# Notebook: a nanobody against an antibiotic biosynthesis monooxygenase

The target is an antibiotic biosynthesis monooxygenase from Variovorax.

Target sequence: MIIVTGHAIAREGADEAMQKLAVEHVLRSRAEPGCVSHEVCRDVQQPQRFVFVERWRDMAALQAHFQVEASRQFAKSMAQLSDGRPEMAIYQAEAVKLA

Starting nanobody sequence: QVQLVESGGGLVQAGGSLRLSCAASGRTSSIDVIGWFRQAPGKEREIVGAIFVKIGLLYYADSVRGRVTISRDYAQNTVYLQMNSLKPEDTAVYYCAAILGDAFSWFYDEDFYDYWGQGTQVTVSS

Co-folded model of the target and the binder:
């Protein structure tokens, strides 16, 4: 399983635009083959900070997601609305079984 | 510090192939993404493709998808751009660039690349 985490901080006055863009992206991404989950949240302690958590079945699914034109346009629009550099990390992960 | 040097450019006939190399030196273990960009005369610089070098995840721009392949040689700290079925519109200066660290970087966006090579000219004749 592939986990993607990320965040972006909305510029002053851009949080409503970023929220709309993020929700559209999340809903579109959830329909893609191999998307296990895709969520966006606002940080309750830093309301301008949007946090993304994504789970993809495998590397091929995430690679296909990066090829979607709408995902490329989302990344471009997010960069324009962001204060500073958006951050992302990609992990290969397995669920830990607890006895 | 990271240094990037492109090579492999030149003149080629339409329909031909070229392989570009991006040799990295310095603190190469910190490189997360290598991107290939190109700039044609009178046009903005555009992404050609990218590789997340630690995990092998690949991206190719629609304009070149199916005609290019990005690969890596960890022993040589080198990333390759193999270009096939070249067209006159592929004529451009080709750059490699690097993103360092675990950042939520829009690897599509040239503004987030930390280091750039000097570029290598590719010319495709009719």
């Amino acid at each position: 399983m592939i986990i993607v985490t990320g965040h972006a901080i909305a510029r002053e006055g851009a949080d409503e635009a970023m929220q709309k863009l993020a929700v559209e992206h999340v809903l579109r991404s959830r329909a893609e083959p191999g998307c296990v989950s895709h969520e966006v949240c606002r940080d309750v302690q830093q309301p301008q900070r949007f946090v993304f958590v994504e789970r993809w079945r495998d590397m091929a699914a995430l690679q296909a997601h990066f090829q979607v034109e709408a995902s490329r346009q989302f990344a471009k629009s997010m960069a324009q609305l962001s204060d500073g550099r958006p951050e992302m990390a990609i992990y290969q992960a397995e669920a830990v079984k607890l006895a | 510090q990271v240094q990037l040097v492109e090579s492999g450019g030149g003149l080629v006939q339409a329909g031909g192939s070229l392989r570009l190399s991006c040799a990295a030196s310095g603190r190469t273990s910190s490189i997360d993404v290598i991107g290939w960009f190109r700039q044609a005369p009178g046009k903005e610089r555009e992404i050609v493709g990218a590789i997340f070098v630690k995990i092998g995840l690949l991206y190719y721009a629609d304009s070149v998808r199916g005609r290019v392949t990005i690969s890596r040689d960890y022993a040589q700290n080198t990333v390759y751009l193999q270009m096939n079925s070249l067209k006159p519109e592929d004529t451009a200066v080709y750059y490699c660039a690097a993103i360092l660290g675990d950042a939520f970087s829009w690897f599509y966006d040239e503004d987030f690349y930390d280091y750039w090579g000097q570029g290598t000219q590719v010319t495709v004749s009719s």

Every structure here, and every gain, loss or tie, was computed; none was measured in a laboratory. Residues are numbered sequentially along each chain shown.

## Trial 1: Y59S/A103F/F104Y

In the binder's CDR2, Tyr59 lay against the target's Phe66 and Gln67. In CDR3, Ala103 sat at the edge of Arg85, Glu87 and Met88, while Phe104 packed on Met88 and paired with it backbone to backbone. The three mutations were made together.

Predicted affinity fell sharply, and the starting design remained the best design so far. The model gave no pose reliable enough to show new contacts. Serine may simply be too small to replace Tyr59's ring, though the trial cannot separate the three changes.

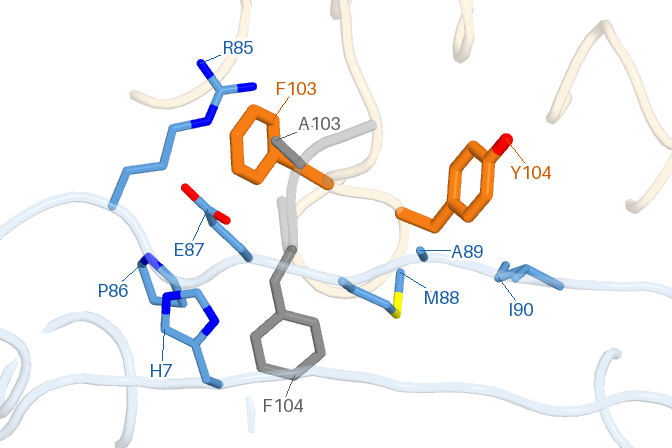
A103F and F104Y laid onto the starting design's pose, with old side chains gray, new ones orange and target residues, including Arg85, Met88 and Ile90, blue. Dashes in these pictures mark polar contacts in a single prediction; the discussion ignores those that don't recur across predictions.

## Trial 2: I55Y/Y108Q/D109E

Ile55 in CDR2 packed on the target's Met59 and Ile90. In CDR3, Tyr108's side chain hydrogen-bonded to the backbone of Phe66 and lay against Arg72 and Ala75; its neighbor Asp109 only grazed Ala79.

The variant strongly underperformed in silico, so none of the mutations was kept. Its contacts could not be read with confidence. One plausible cost is that glutamine lacks the aromatic ring Tyr108 had set against Arg72 and Ala75.

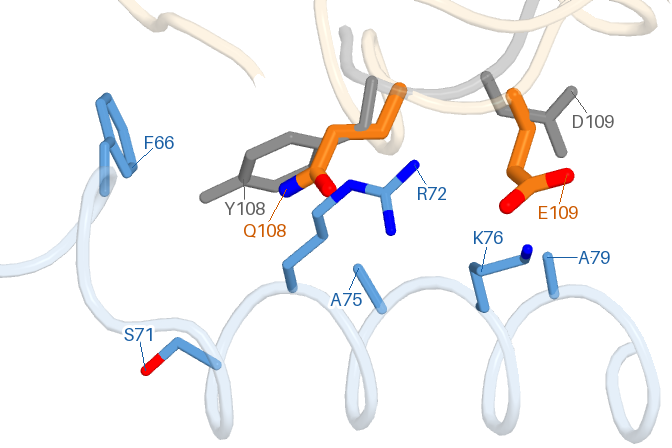
Y108Q and D109E near the target's Phe66, Arg72, Ala75 and Ala79.

## Trial 3: Y59H/F107L/F112V

This trial returned to Tyr59, on Phe66 and Gln67, and changed two CDR3 phenylalanines. Phe107 also met Phe66; Phe112 packed on Ala79, Arg85 and Pro86.

Computed binding went down by a wide margin, and the starting design stayed in place. Again no trustworthy pose emerged. Both phenylalanines had given way to smaller, non-aromatic side chains, which probably weakened the hydrophobic contact, but histidine's share is unknown.

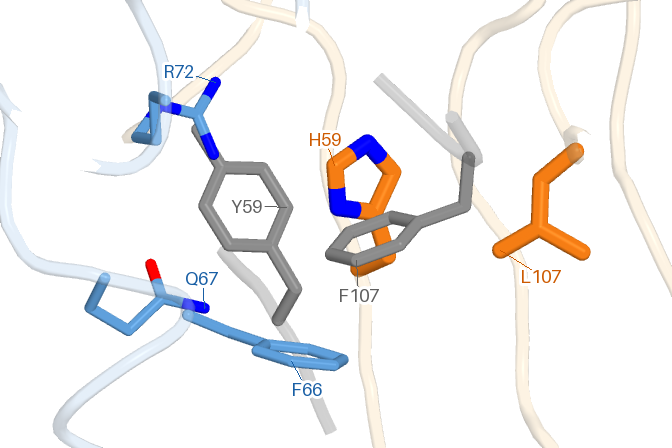
Y59H and F107L beside the target's Phe66, Gln67 and Arg72.

## Trial 4: D114S

Asp114, late in CDR3, came only marginally close to the target's Arg85. This mutation was tested alone.

Predicted affinity was plainly lower, and Asp114 was retained. Ser114 made no lasting contact with the target. Serine is neutral, so the likely loss is a negative charge near the positive Arg85.

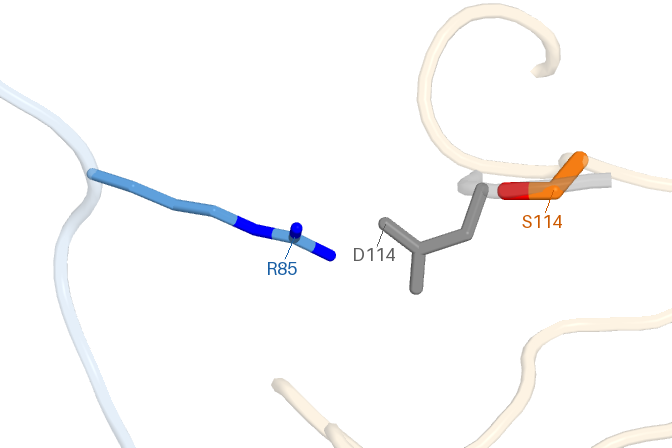
D114S beside the target's Arg85.

## Trial 5: D102N/W106F

Both positions are in CDR3. Asp102 just reached the target's Met88, whereas Trp106 packed on Ala75, Ala79 and Pro86.

Predicted affinity rose, and both mutations were carried forward. Asn102 now packed on Glu87 and paired backbone to backbone with Met88; Phe106 kept Trp106's contacts and added Met78. Removing a negative charge beside Glu87 may have helped, but the two changes were not tested apart.

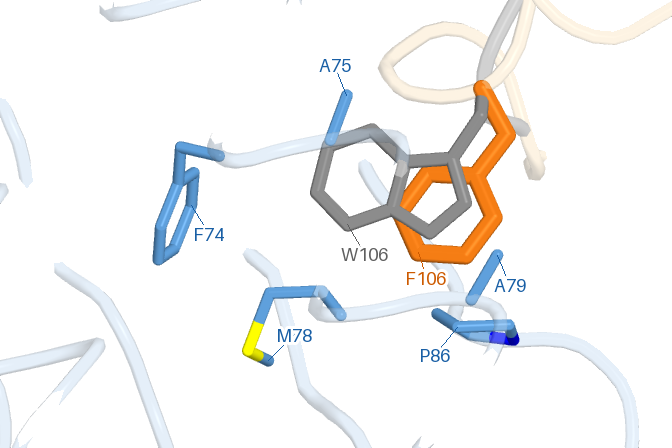
W106F among the target's Phe74, Ala75, Met78, Ala79 and Pro86.

## Trial 6: Y59L/F104Y/Y108S

Tyr59 still touched Phe66 and Gln67. Phe104 now packed on Met88 and Ile90, and Tyr108 kept its side-chain hydrogen bond to the backbone of Phe66 and its contacts with Arg72 and Ala75.

The variant fell far below the best design so far in silico, and that design was kept. Leu59 reached Gln63 as well as Phe66 and Gln67, and Tyr104 held the contacts of Phe104. Ser108, however, was left with only a marginal approach to Arg72. Elsewhere, Ser105 lost Met88 and Phe106 lost Met78. The missing ring and hydrogen bond at 108 are a likely part of the cost.

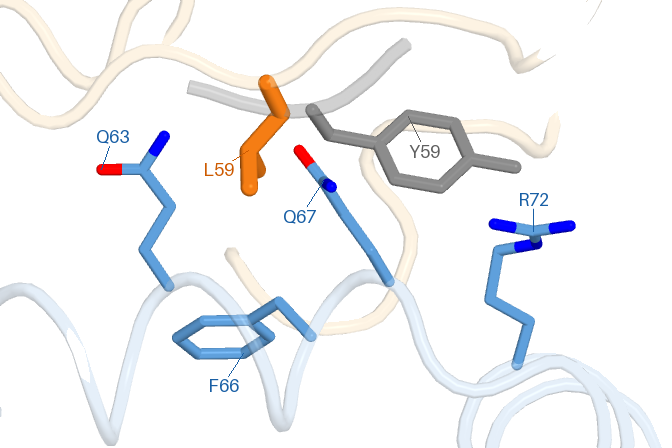
Y59L near the target's Gln63, Phe66, Gln67 and Arg72.

## Trial 7: Y59M/I99V/A103V

Alongside Tyr59, on Phe66 and Gln67, this trial changed two CDR3 residues near the target's Arg85: Ile99, which scarcely reached it, and Ala103, which packed on it.

Computed binding dropped heavily, and nothing was carried forward. No dependable pose was available, so the contacts do not explain the result or show which mutation mattered most.

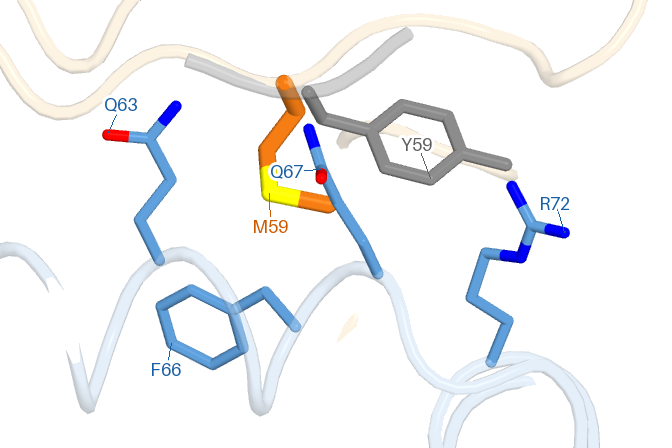
Y59M near the target's Gln63, Phe66, Gln67 and Arg72.

## Trial 8: N102D/F104D

Asn102 packed on Glu87 and paired with Met88 through the backbone. Phe104 lay on Met88 and Ile90. Here both became aspartate.

Predicted affinity fell, though less drastically than in the previous trial, and Asn102 and Phe104 stayed. Asp102 lost its steady contacts, and Asp104 only skirted Pro86 and Met88. A small, charged side chain at 104 is a poor match for hydrophobic Met88 and Ile90, which may account for some of the drop.

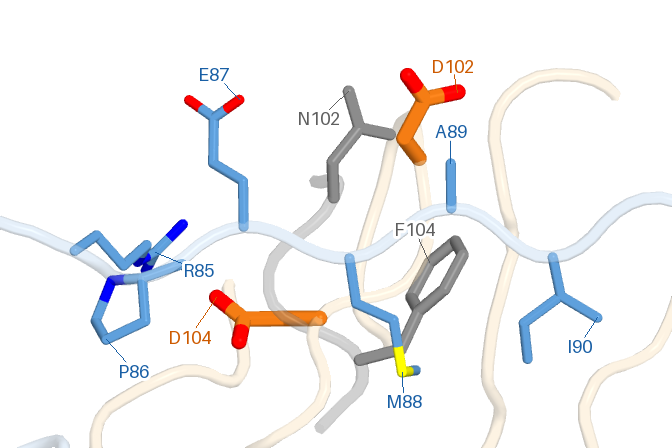
N102D and F104D near the target's Arg85, Glu87, Met88 and Ile90.

## Trial 9: S105G

Ser105, in the middle of CDR3, packed on the target's Met88. It was the only residue changed.

The glycine variant outperformed its parent in silico and became the best design so far. Gly105 came only marginally close to Ala75 and Met88, so added contact does not explain the gain. Removing a polar side chain from beside hydrophobic Met88 may have helped.

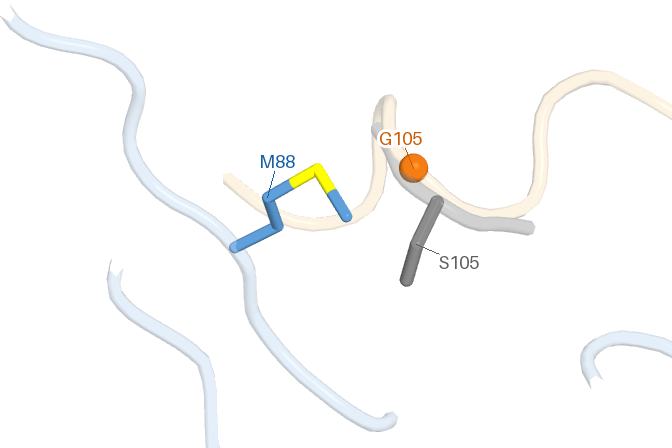
S105G beside the target's Met88.

## Trial 10: Y59R

In the updated design, Tyr59 packed on Gln67 alone. This time its mutation came without any others.

Predicted affinity was far lower, so tyrosine stayed. The pose was too uncertain to place Arg59. Arginine has neither tyrosine's aromatic ring nor its neutral hydroxyl, and losing that combination is a reasonable suspect.

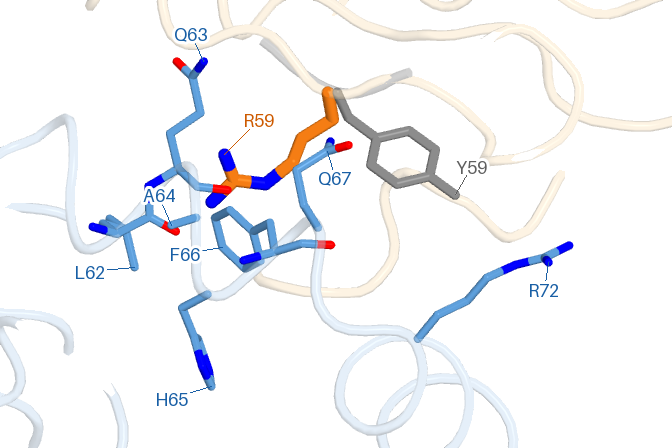
Y59R laid onto the earlier design's pose, near the target's Gln63, Phe66, Gln67 and Arg72.

## Trial 11: L58E/Y59L/F106W

Leu58 in CDR2 made a hydrogen bond to Gln63 through its backbone. Tyr59 packed on Gln67, and Phe106 on Ala75, Met78, Ala79 and Pro86.

The combination underperformed by a large margin in silico and was not adopted. Glu58 kept the backbone bond, and Leu59 touched Gln63, Phe66 and Gln67. Trp106's side chain gained a hydrogen bond to the backbone of Ala75 but lost Met78 and Ala79. Tyr108 gained a bond to the backbone of Arg72, while Leu57 lost Leu62 and Asn102 lost Glu87. The new hydrogen bonds may not have repaid the lost packing.

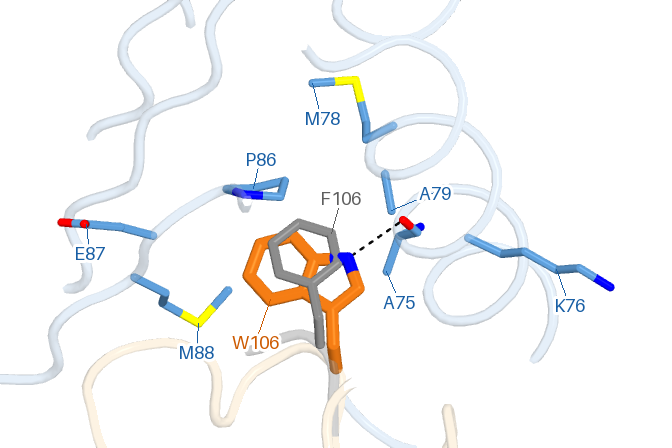
F106W among the target's Ala75, Met78, Ala79 and Pro86.

## Trial 12: L57R/Y59K/F106L

Leu57 in CDR2 packed on Met59, Leu62, Gln63 and Phe66. Tyr59 and Phe106 had the same contacts as before the previous trial.

Computed binding went down steeply, and all three original residues remained. No new contacts could be assigned. Arg57 would bring a positive charge to a largely hydrophobic patch, a likely penalty, although the other mutations may have contributed.

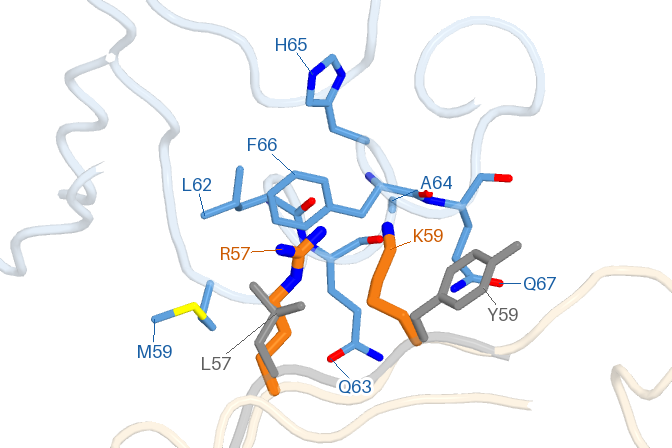
L57R and Y59K laid onto the earlier design's pose, near the target's Met59, Leu62, Phe66 and Gln67.

## Trial 13: I55V/L57I/I99L

These mutations exchanged one aliphatic side chain for another. Ile55 packed on Met59 and Ile90, Leu57 on Met59, Leu62, Gln63 and Phe66, and Ile99 barely approached Arg85.

Predicted affinity climbed, and all three mutations entered the best design so far. Val55 kept Met59 but lost Ile90; Ile57 preserved every contact of Leu57; Leu99 remained marginal. Hydrophobic character was conserved, but the contacts do not reveal the source of the gain.

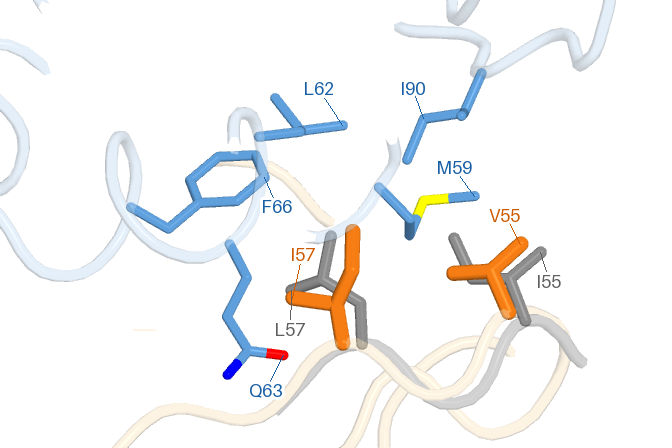
I55V and L57I near the target's Met59, Leu62, Phe66 and Ile90.

## Trial 14: F107L

Phe107 in CDR3 packed on the target's Phe66. Leucine was now tested there alone.

Predicted affinity fell by a large amount, and Phe107 was kept. Leu107 still packed on Phe66, so the contact itself survived. What disappeared was an aromatic ring facing another aromatic ring, the probable reason for the loss.

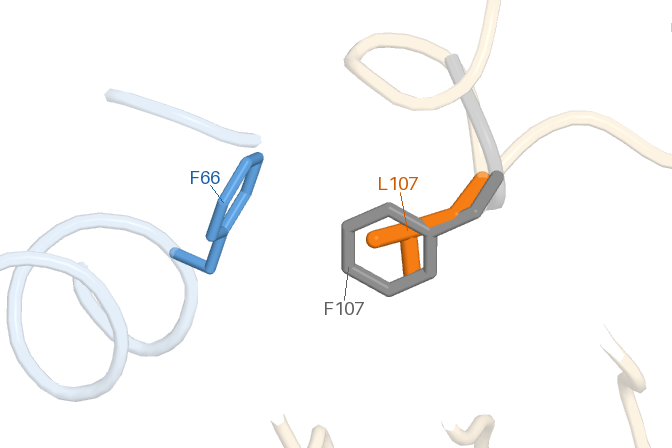
F107L beside the target's Phe66.

## Trial 15: A103G/Y108F

Ala103 packed on Arg85. Tyr108 used its side chain to hydrogen-bond to the backbone of Phe66 and packed on Arg72 and Ala75.

The pair scored far lower in computed binding, and neither mutation was retained. Gly103 only neared Pro86. Phe108 kept Arg72 and Ala75 and gained Lys76, but without a hydroxyl it could not keep the hydrogen bond, a likely contributor. Contacts around Gln67 also rearranged, and Phe106 lost Met78.

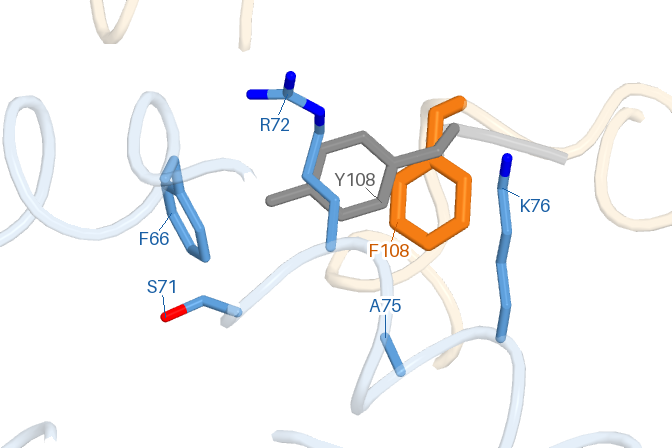
Y108F near the target's Phe66, Arg72, Ala75 and Lys76.

## Trial 16: F104E/F107H

Phe104 now packed on Met88, Ala89 and Ile90, and Phe107 on Phe66. Both aromatic residues were replaced.

In silico, the variant was much weaker than the best design so far, which stood unchanged. No reliable pose was found. Glutamate's charge probably suits the hydrophobic Met88, Ala89 and Ile90 poorly, but histidine at 107 may also have cost something.

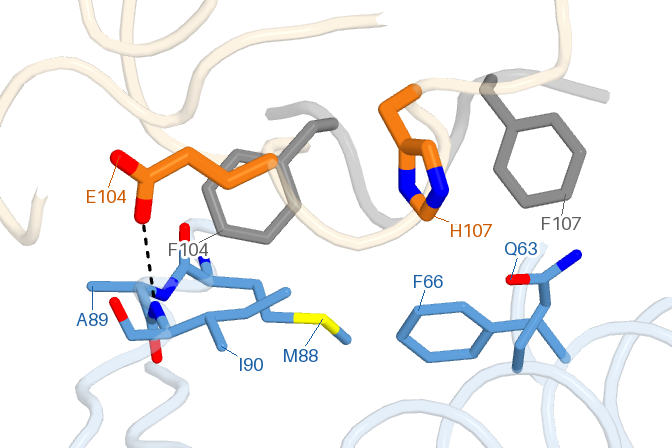
F104E and F107H near the target's Phe66, Met88, Ala89 and Ile90.

## Trial 17: D109F

Asp109 in CDR3 had no steady contact with the target. It was changed alone.

Predicted affinity was essentially unchanged, and Asp109 stayed. Phe109 packed on Arg72, Ala75 and Lys76, yet this brought no net gain. Losing a negative charge in a region with two positive residues may have offset the new packing.

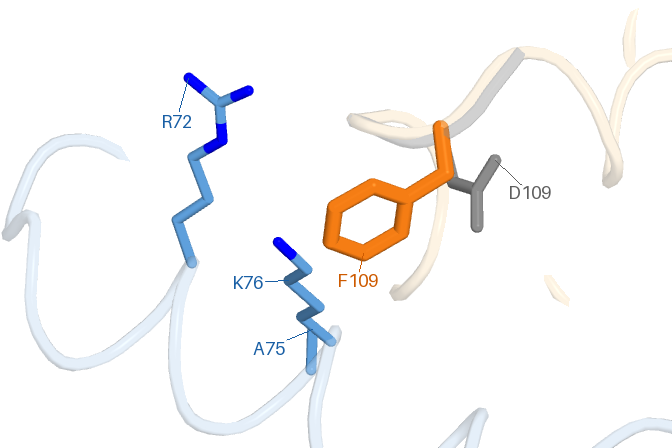
D109F near the target's Arg72, Ala75 and Lys76.

## The final design

The overall best was the design from trial 13, carrying D102N/W106F, S105G and I55V/L57I/I99L. Its predicted affinity was far higher than the starting design's, and its interface was modelled with confidence.

Final nanobody sequence: QVQLVESGGGLVQAGGSLRLSCAASGRTSSIDVIGWFRQAPGKEREIVGAIFVKVGILYYADSVRGRVTISRDYAQNTVYLQMNSLKPEDTAVYYCAALLGNAFGFFYDEDFYDYWGQGTQVTVSS

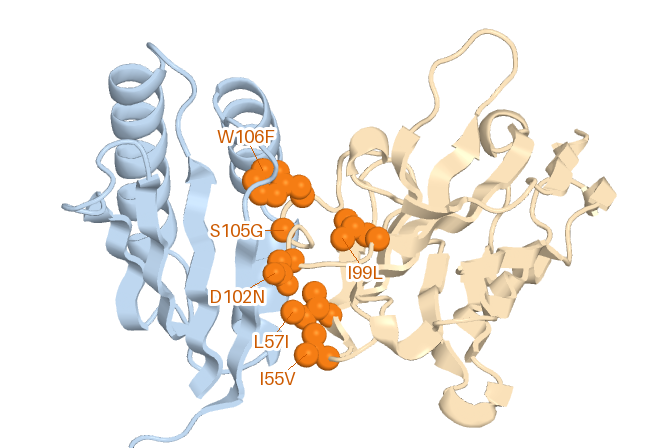
The whole final complex, with the target pale blue, the binder pale orange and the side chains that differ from the start shown as orange spheres.

## What this target wants from a binder

The predictions favor a hydrophobic, aromatic-rich surface with a few well-placed polar groups. In CDR2, positions 55 and 57 suit aliphatic side chains against Met59, Leu62 and Phe66. Tyr59 is best kept: every replacement accompanied a large predicted loss, and arginine did so alone.

In CDR3, Phe107 needs its ring against Phe66, as the leucine trial showed. Phe104 suits Met88, Ala89 and Ile90, and acidic replacements there are best avoided. Tyr108 offers both packing and a side-chain hydrogen bond; its replacements all accompanied large losses, though never alone. Phe106 fits among Ala75, Met78, Ala79 and Pro86, while the evidence against tryptophan is indirect.

Small or neutral residues also matter. Glycine is favored at 105, and asparagine at 102 is a sensible choice near Glu87, though its own effect was not isolated. An acid at 114 suits Arg85. Finally, new contact is no guarantee of stronger predicted binding, as Phe109 showed.